Q: How does an antibody grip a site where exposed strand backbone and hydrophobic side chains lie among acidic and basic ones? The target is a gamma-butyrobetaine hydroxylase-like N-terminal domain-containing protein from unclassified Chloroflexota.

Target sequence: MEPEEIEVDRPKAEIRIKWNDGHAGYTELSTLRWNCPCAACKGEMGQPGRLAFINRLNPEETRLSRLEAVGLYALKPVWEDGHETGLYTYEHLRDLCQCEECMAAKPGKFKNRRLVG

Starting antibody Fv: VH: QVQLVQSGGGVVQPRRSLRLSCAASGFTFKNYTMHWVRQAPGKGLEWVAVIEPIPNIKYYADSVKGRFTVSRDNSKNTLYLQMNSLRAEDTSVYYCARGPKDGSGSGLEYGVLGTWGQGTLVTVSS VL: QPVLTQPPSASGSPGQRVTISCSGSSSNSGVLIFNWYQQLPGTAPKLLIYSNNKRHSGVPDRFSGSKSGTSASLAISGLQSEDEAVYYCAATYKSNGGEVVFGGGTKLTVL

Backbone model:
Amino acid sequence: MEPEEIEVDRPKAEIRIKWNDGHAGYTELSTLRWNCPCAACKGEMGQPGRLAFINRLNPEETRLSRLEAVGLYALKPVWEDGHETGLYTYEHLRDLCQCEECMAAKPGKFKNRRLVG
Amino acid sequence: QVQLVQSGGGVVQPRRSLRLSCAASGFTFKNYTMHWVRQAPGKGLEWVAVIEPIPNIKYYADSVKGRFTVSRDNSKNTLYLQMNSLRAEDTSVYYCARGPKDGSGSGLEYGVLGTWGQGTLVTVSS
Amino acid sequence: QPVLTQPPSASGSPGQRVTISCSGSSSNSGVLIFNWYQQLPGTAPKLLIYSNNKRHSGVPDRFSGSKSGTSASLAISGLQSEDEAVYYCAATYKSNGGEVVFGGGTKLTVL
């Protein structure tokens, strides 16, 4: 499962992905940042990360400078706040899809409020 | 010789579609970021879109977002611009241009347009 | 996106030095990287200067670029009649994904 095309849409604050299985979906930039898998954000070794202790992100934490492809298996967002330590595997990115079909298949996954401000 | 040869321009009515092609030779096309830039008659340059090779990561100017689609076929060494819902203000000479090699530098060469096609005129007119 | 402002015209006599300014205005504090293009009448633009101050292959050393903060300058020494062209500055943020902004262009006349 690999992305073929990715459009970065800054006004809509989302990335739109067309996958090699024909699926087309999107992920909001705020959702992407709230699910950053890096040790500082998510935590490691039984210790919670930064995201466990906050309920809001600053706007610049959800503005994307660029996406980098890593090793044909992951993407690395580079954010406007300088954060670039999150490696999102293609499997993880597919799990974060917010299109109507994917949300219907994962009821409740995005029901909690994810705040920016 | 690095070359970009363009085709597909012409006269088209408003709200119609047109596809531009840019055939590349003399370099490993699949390793390079590619751009479209346009220039209205008597006006300055306007950046339109960029596409990275694998995966195809795309960025668009706000003026064309939702109407234009940049794409590439690495097996044919060809860059494309699909232009839908054309408007009079889209009348321009369209240039393709070769950007930096994928993964080069620390971002100091991003957006550098080292080789340009010859340009193709698109006229949107009743 | 930055806004790049160039004077609409510039002029000089053969053998003189001319500078063309490019003033950047930005809504964020990102680092700008400047490039310069020459467009001769009826032709595609060609790259002159990249990464603020590096000359592209085949460009004479009488062309030079510089950057100060959010502004850039193209200098042409030993001005020649064939330098009569439109000159565009362009910029992107160092951390950006290759999105480019052009200035309005400066028409250089050789007197």

A: It has to reconcile hydrogen bonding, packing and charge. The structures and binding effects described here are computed predictions, not laboratory measurements. HC and LC mark the binder's heavy and light chains, and unmarked residues belong to the target. Numbering is sequential along each chain.

Q: Could HC p.Pro55Leu, in CDR-H2, cost the binder some of its grip?

A: No, the predicted grip tightens, and this mutant becomes the running best. Proline rests against Pro3 and Ile6, whereas leucine reaches Ile6, Ala69 and Tyr90, probably filling that hydrophobic patch better. HC Ile54 also gains contact with Ala69, and HC Asn56 a hydrogen bond to the Glu4 backbone.

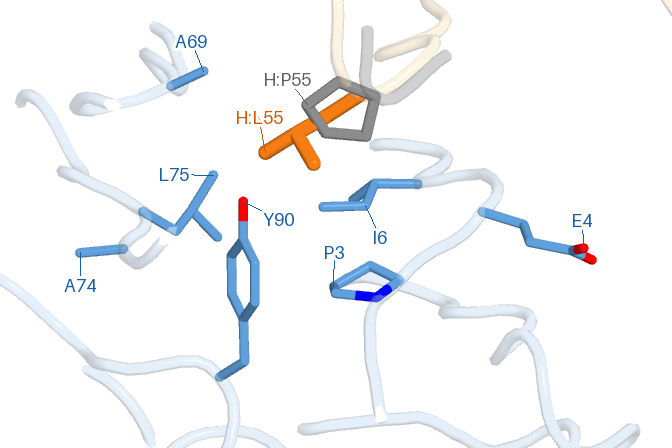
HC p.Pro55Leu, with the old side chain gray, the new one orange, and target residues including Pro3, Ile6, Ala69 and Tyr90 blue. Only one of the repeated predictions is pictured each time, with dashes for its possible hydrogen bonds; the description keeps to bonds found in a majority of the models.

Q: Would HC p.Leu55Ala hurt how the binder sticks?

A: Yes, it's predicted to hurt. Alanine only grazes the patch that leucine occupies, and HC Asn56 loses its packing against Glu5. A methyl group seems too small here.

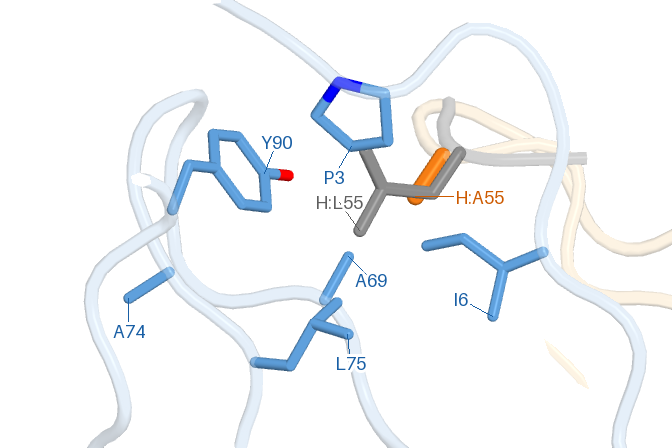
HC p.Leu55Ala beside target Ile6, Ala69 and Tyr90.

Q: Will the target be bound less tightly after HC p.Asn56Gln, in CDR-H2?

A: Yes, less tightly in the model. Asparagine hydrogen-bonds to the Glu4 backbone, lies against Glu5 and pairs its own backbone with that of Ile6. Glutamine merely brushes Ile6, suggesting that the extra methylene spoils the spacing.

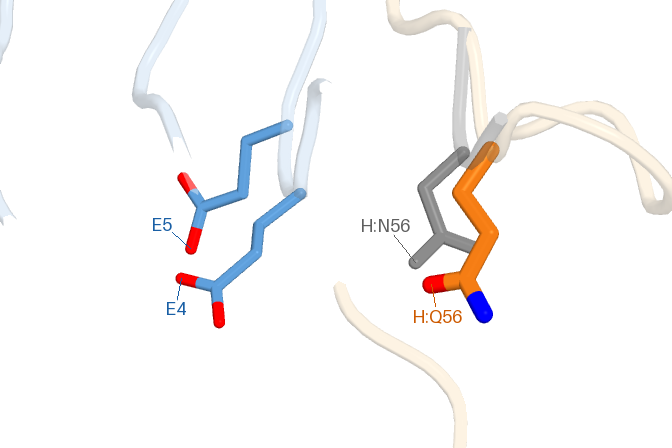
HC p.Asn56Gln beside target Glu4 and Glu5.

Q: How would you characterise the impact of HC p.Asn56Glu on the bound state?

A: The predicted bound state is greatly destabilised. No reliable pose emerges, so what replaces asparagine's contacts is unknown. Extra length and a negative charge near Glu4 and Glu5 are plausible causes.

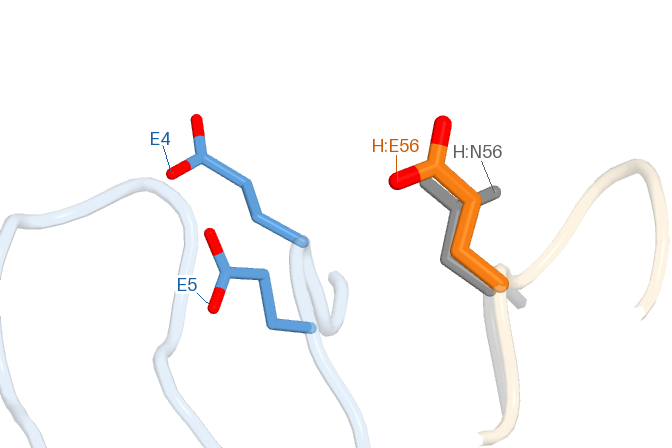
HC p.Asn56Glu with target Glu4 and Glu5.

Q: Tell me whether LC p.Asn96Arg, in CDR-L3, leaves binding better or worse than the running best.

A: Neither; predicted binding is about equal, so asparagine stays. In the running best it only skims Ser65 and Arg66. Arginine contacts Arg10 and Ser65 and forms a salt bridge with Glu80, but repulsion from Arg10 may cancel the gain.

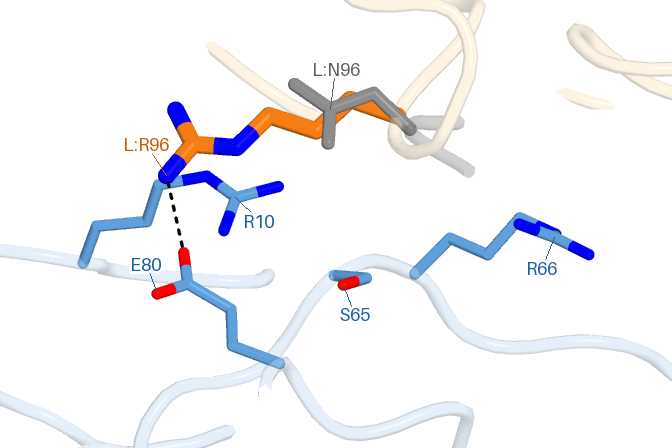
LC p.Asn96Arg among target Arg10, Ser65, Arg66 and Glu80.

Q: Could HC p.Gly103Tyr, in CDR-H3, loosen the grip?

A: No, the computed grip tightens, and the substitution is carried forward. Glycine has no lasting target contact, while tyrosine lies against Arg66 and Glu68. Its ring may suit the aliphatic stems of these charged side chains.

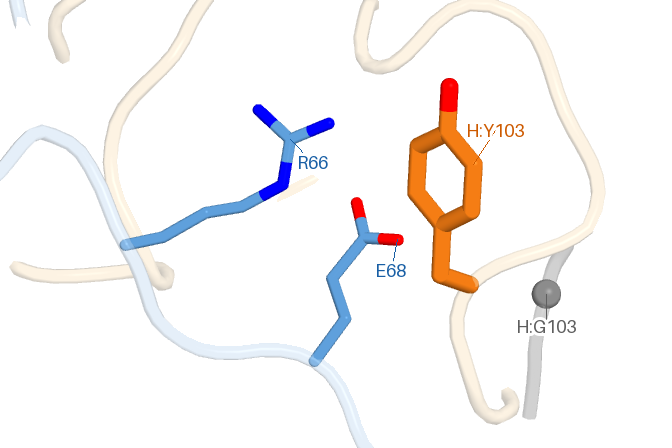
HC p.Gly103Tyr beside target Arg66 and Glu68.

Q: Would HC p.Leu55Asn hurt binding?

A: Yes, it's predicted to hurt badly. Leucine now touches Pro3, Ile6, Ala69 and Tyr90, while the mutant cannot be placed with confidence. Burying an amide in this patch probably costs hydration without repaying it in hydrogen bonds.

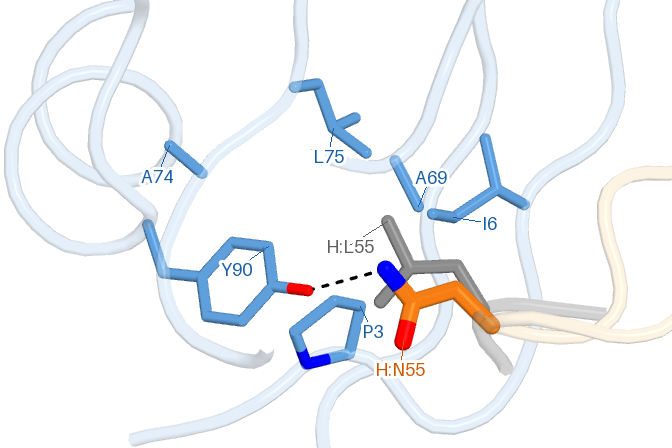
HC p.Leu55Asn with target Pro3, Ile6, Ala69 and Tyr90.

Q: Will the target be held less tightly after LC p.Glu99Gln, in CDR-L3?

A: Yes, far less tightly, by prediction. Glutamate's salt bridge with Arg10 gives way to a glancing contact. HC Lys65 gains packing against Asp9, but HC Ile54 leaves Ala69 and LC Ser95 loses its backbone hydrogen bond to Arg66. Since glutamine is similar in size, the charge is likely what matters.

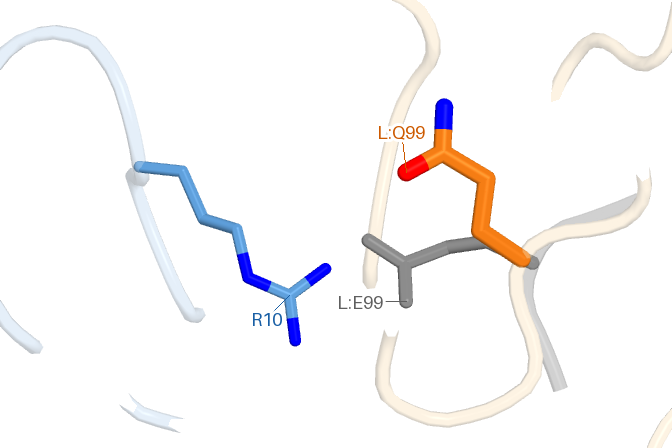
LC p.Glu99Gln beside target Arg10.

Q: What does HC p.Glu52Gln, in CDR-H2, do to the bound state?

A: The modelled bound state is stabilised, making this the running best. Either residue makes only marginal contact with Leu67, so direct contacts don't explain it, though HC Ile57 gains packing against Glu68. Removing a negative charge near an acid-rich surface may help.

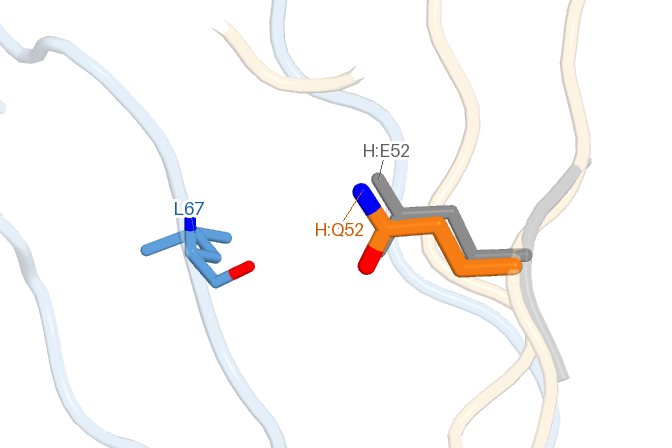
HC p.Glu52Gln near target Leu67.

Q: Does HC p.Leu55Phe leave binding better or worse?

A: Far worse, the prediction says. Phenylalanine keeps Pro3, Ala69 and Tyr90, adds Leu75, and trades packing against Ile6 for a backbone hydrogen bond. However, HC Asn56 loses its own bond to Ile6, and HC Ile57 leaves Glu68. The larger ring may displace the loop.

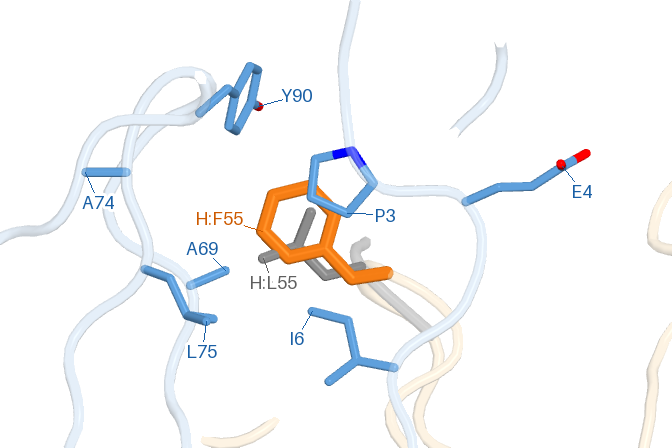
HC p.Leu55Phe among target Pro3, Ile6, Ala69, Leu75 and Tyr90.

Q: Could HC p.Lys58Trp, in CDR-H2, cost some grip?

A: Yes, the predicted grip loosens sharply. Lysine lies along Glu5, forms a salt bridge with it, and pairs backbone to backbone with Ile6 and Val8. The mutant has no dependable pose, perhaps because tryptophan removes the charge and crowds that pairing.

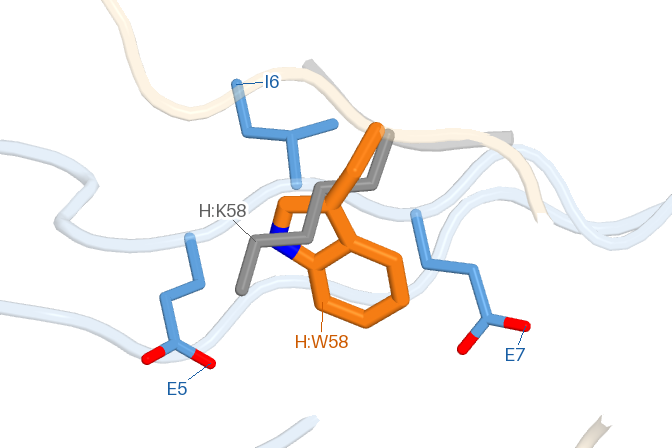
HC p.Lys58Trp with target Glu5, Ile6 and Glu7.

Q: Would HC p.Tyr59Asn, in CDR-H2, hurt how the binder sticks?

A: Yes, it's expected to hurt greatly. Tyrosine sits against Val8 and hydrogen-bonds to the Leu67 backbone. The mutant's placement is uncertain, but asparagine is probably too short to do both.

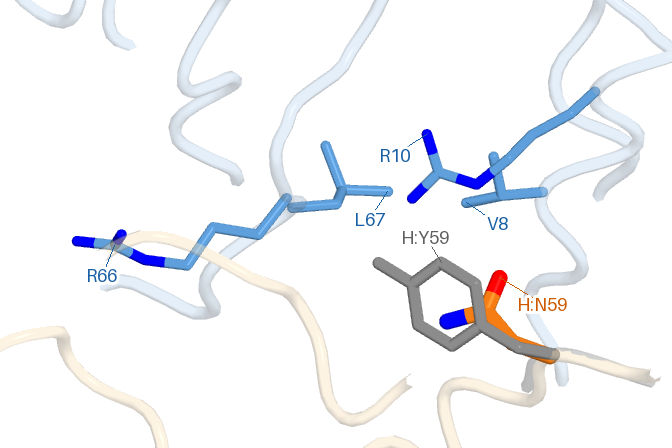
HC p.Tyr59Asn with target Val8 and Leu67.

Q: Will binding be less tight after HC p.Ile57Leu, in CDR-H2?

A: Yes, much less tight in the model. Isoleucine contacts Leu67 and Glu68, while leucine contacts Ile6 and Leu67. HC Leu55 loses Pro3 and Tyr90, and HC Asn56 loses its backbone bond to Ile6. Moving the side chain's branch point apparently unsettles the neighbours.

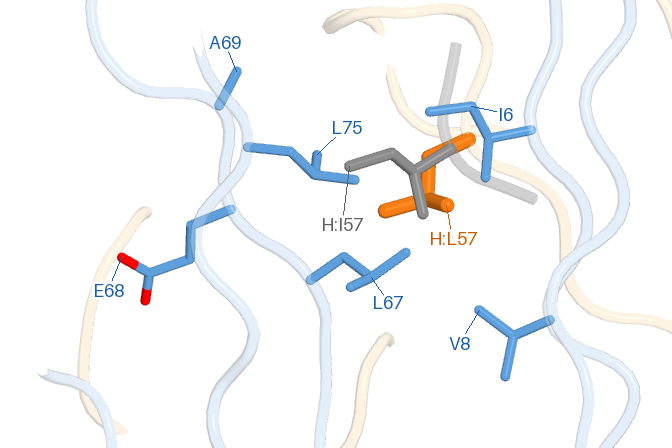
HC p.Ile57Leu among target Ile6, Leu67 and Glu68.

Q: How does HC p.Ser104Tyr, in CDR-H3, affect the bound state?

A: Its computed stability is essentially unaltered, so serine stays. Serine has no persistent target contact, while tyrosine touches Ala69 and Val70 and hydrogen-bonds to the Ala69 backbone. The contacts don't explain why this brings no gain.

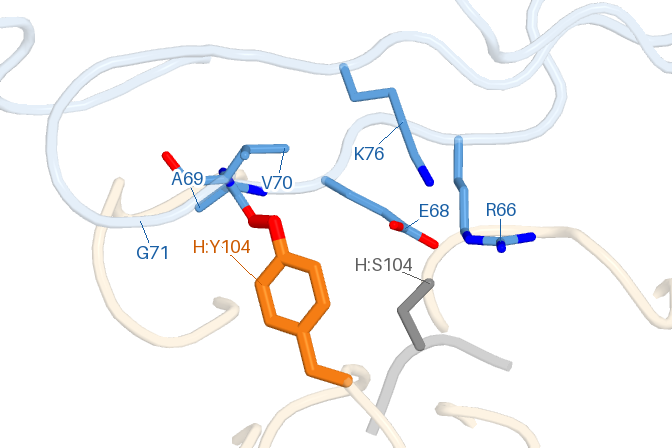
HC p.Ser104Tyr beside target Ala69 and Val70.

Q: Is binding better or worse with HC p.Tyr59Arg?

A: Far worse, as predicted, with no trustworthy pose. Arginine has length, but its flexible, charged chain probably cannot reproduce tyrosine's fit against Val8 and its bond to the Leu67 backbone.

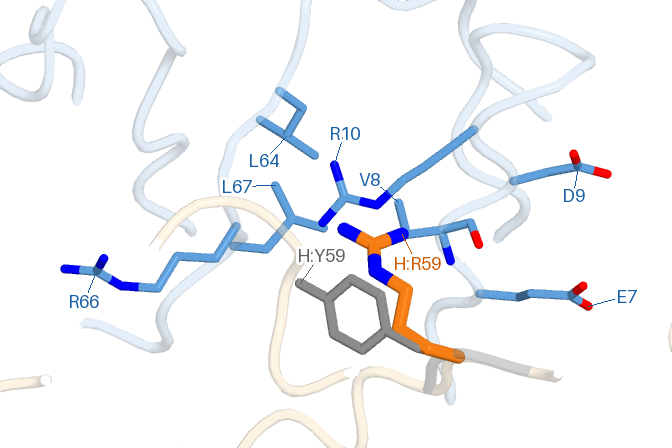
HC p.Tyr59Arg laid onto the earlier design's pose, near target Val8, Arg10, Arg66 and Leu67.

Q: Could HC p.Asn56Asp weaken the grip?

A: Yes, the modelled grip loosens. Asparagine's hydrogen bonds and packing give way to faint contacts with Glu4, Glu5 and Ile6. Aspartate matches its size but puts a negative charge in place of a hydrogen-bond donor, which likely suits neither the backbone nor the nearby acids.

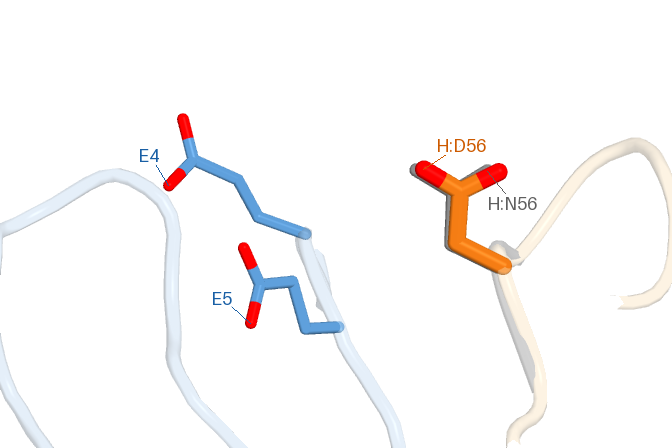
HC p.Asn56Asp beside target Glu4 and Glu5.

Q: Which design is best overall?

A: The one combining HC p.Pro55Leu, HC p.Gly103Tyr and HC p.Glu52Gln. It is predicted to bind far better than the start, with a confidently modelled interface.

Its sequence: VH: QVQLVQSGGGVVQPRRSLRLSCAASGFTFKNYTMHWVRQAPGKGLEWVAVIQPILNIKYYADSVKGRFTVSRDNSKNTLYLQMNSLRAEDTSVYYCARGPKDYSGSGLEYGVLGTWGQGTLVTVSS VL: QPVLTQPPSASGSPGQRVTISCSGSSSNSGVLIFNWYQQLPGTAPKLLIYSNNKRHSGVPDRFSGSKSGTSASLAISGLQSEDEAVYYCAATYKSNGGEVVFGGGTKLTVL

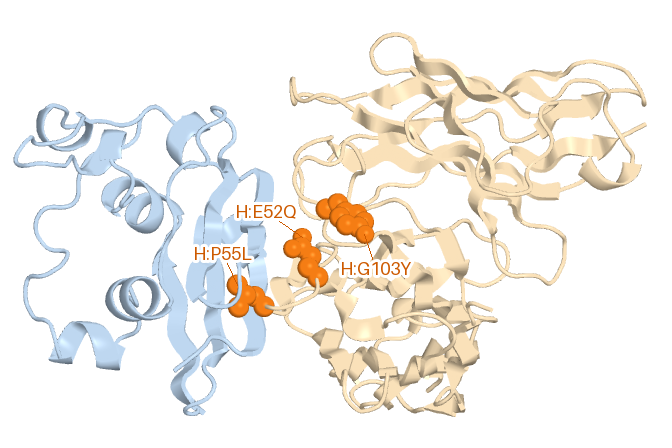
The whole final complex, with the target pale blue, the binder pale orange and side chains that differ from the start as orange spheres.

Q: What does this target want from a binder?

A: The predictions favor a CDR-H2 that pairs with the target backbone at Ile6 and Val8 and carries closely fitted side chains. These are medium-sized, hydrophobic HC Leu55, the short neutral amide of HC Asn56, beta-branched HC Ile57, positive HC Lys58 facing Glu5, and aromatic HC Tyr59 reaching the Leu67 backbone. Around this core, HC Lys65 pairs with Asp9 and negative LC Glu99 with Arg10.

They also favor neutral HC Gln52 and aromatic HC Tyr103, although in the final model it is HC Tyr110 that lies against Arg66, leaving the role of HC Tyr103 uncertain. They argue against shrinking, enlarging or adding polarity to HC Leu55, lengthening or acidifying HC Asn56, rebranching HC Ile57, removing the ring of HC Tyr59, and giving up the salt bridges to Glu5 and Arg10.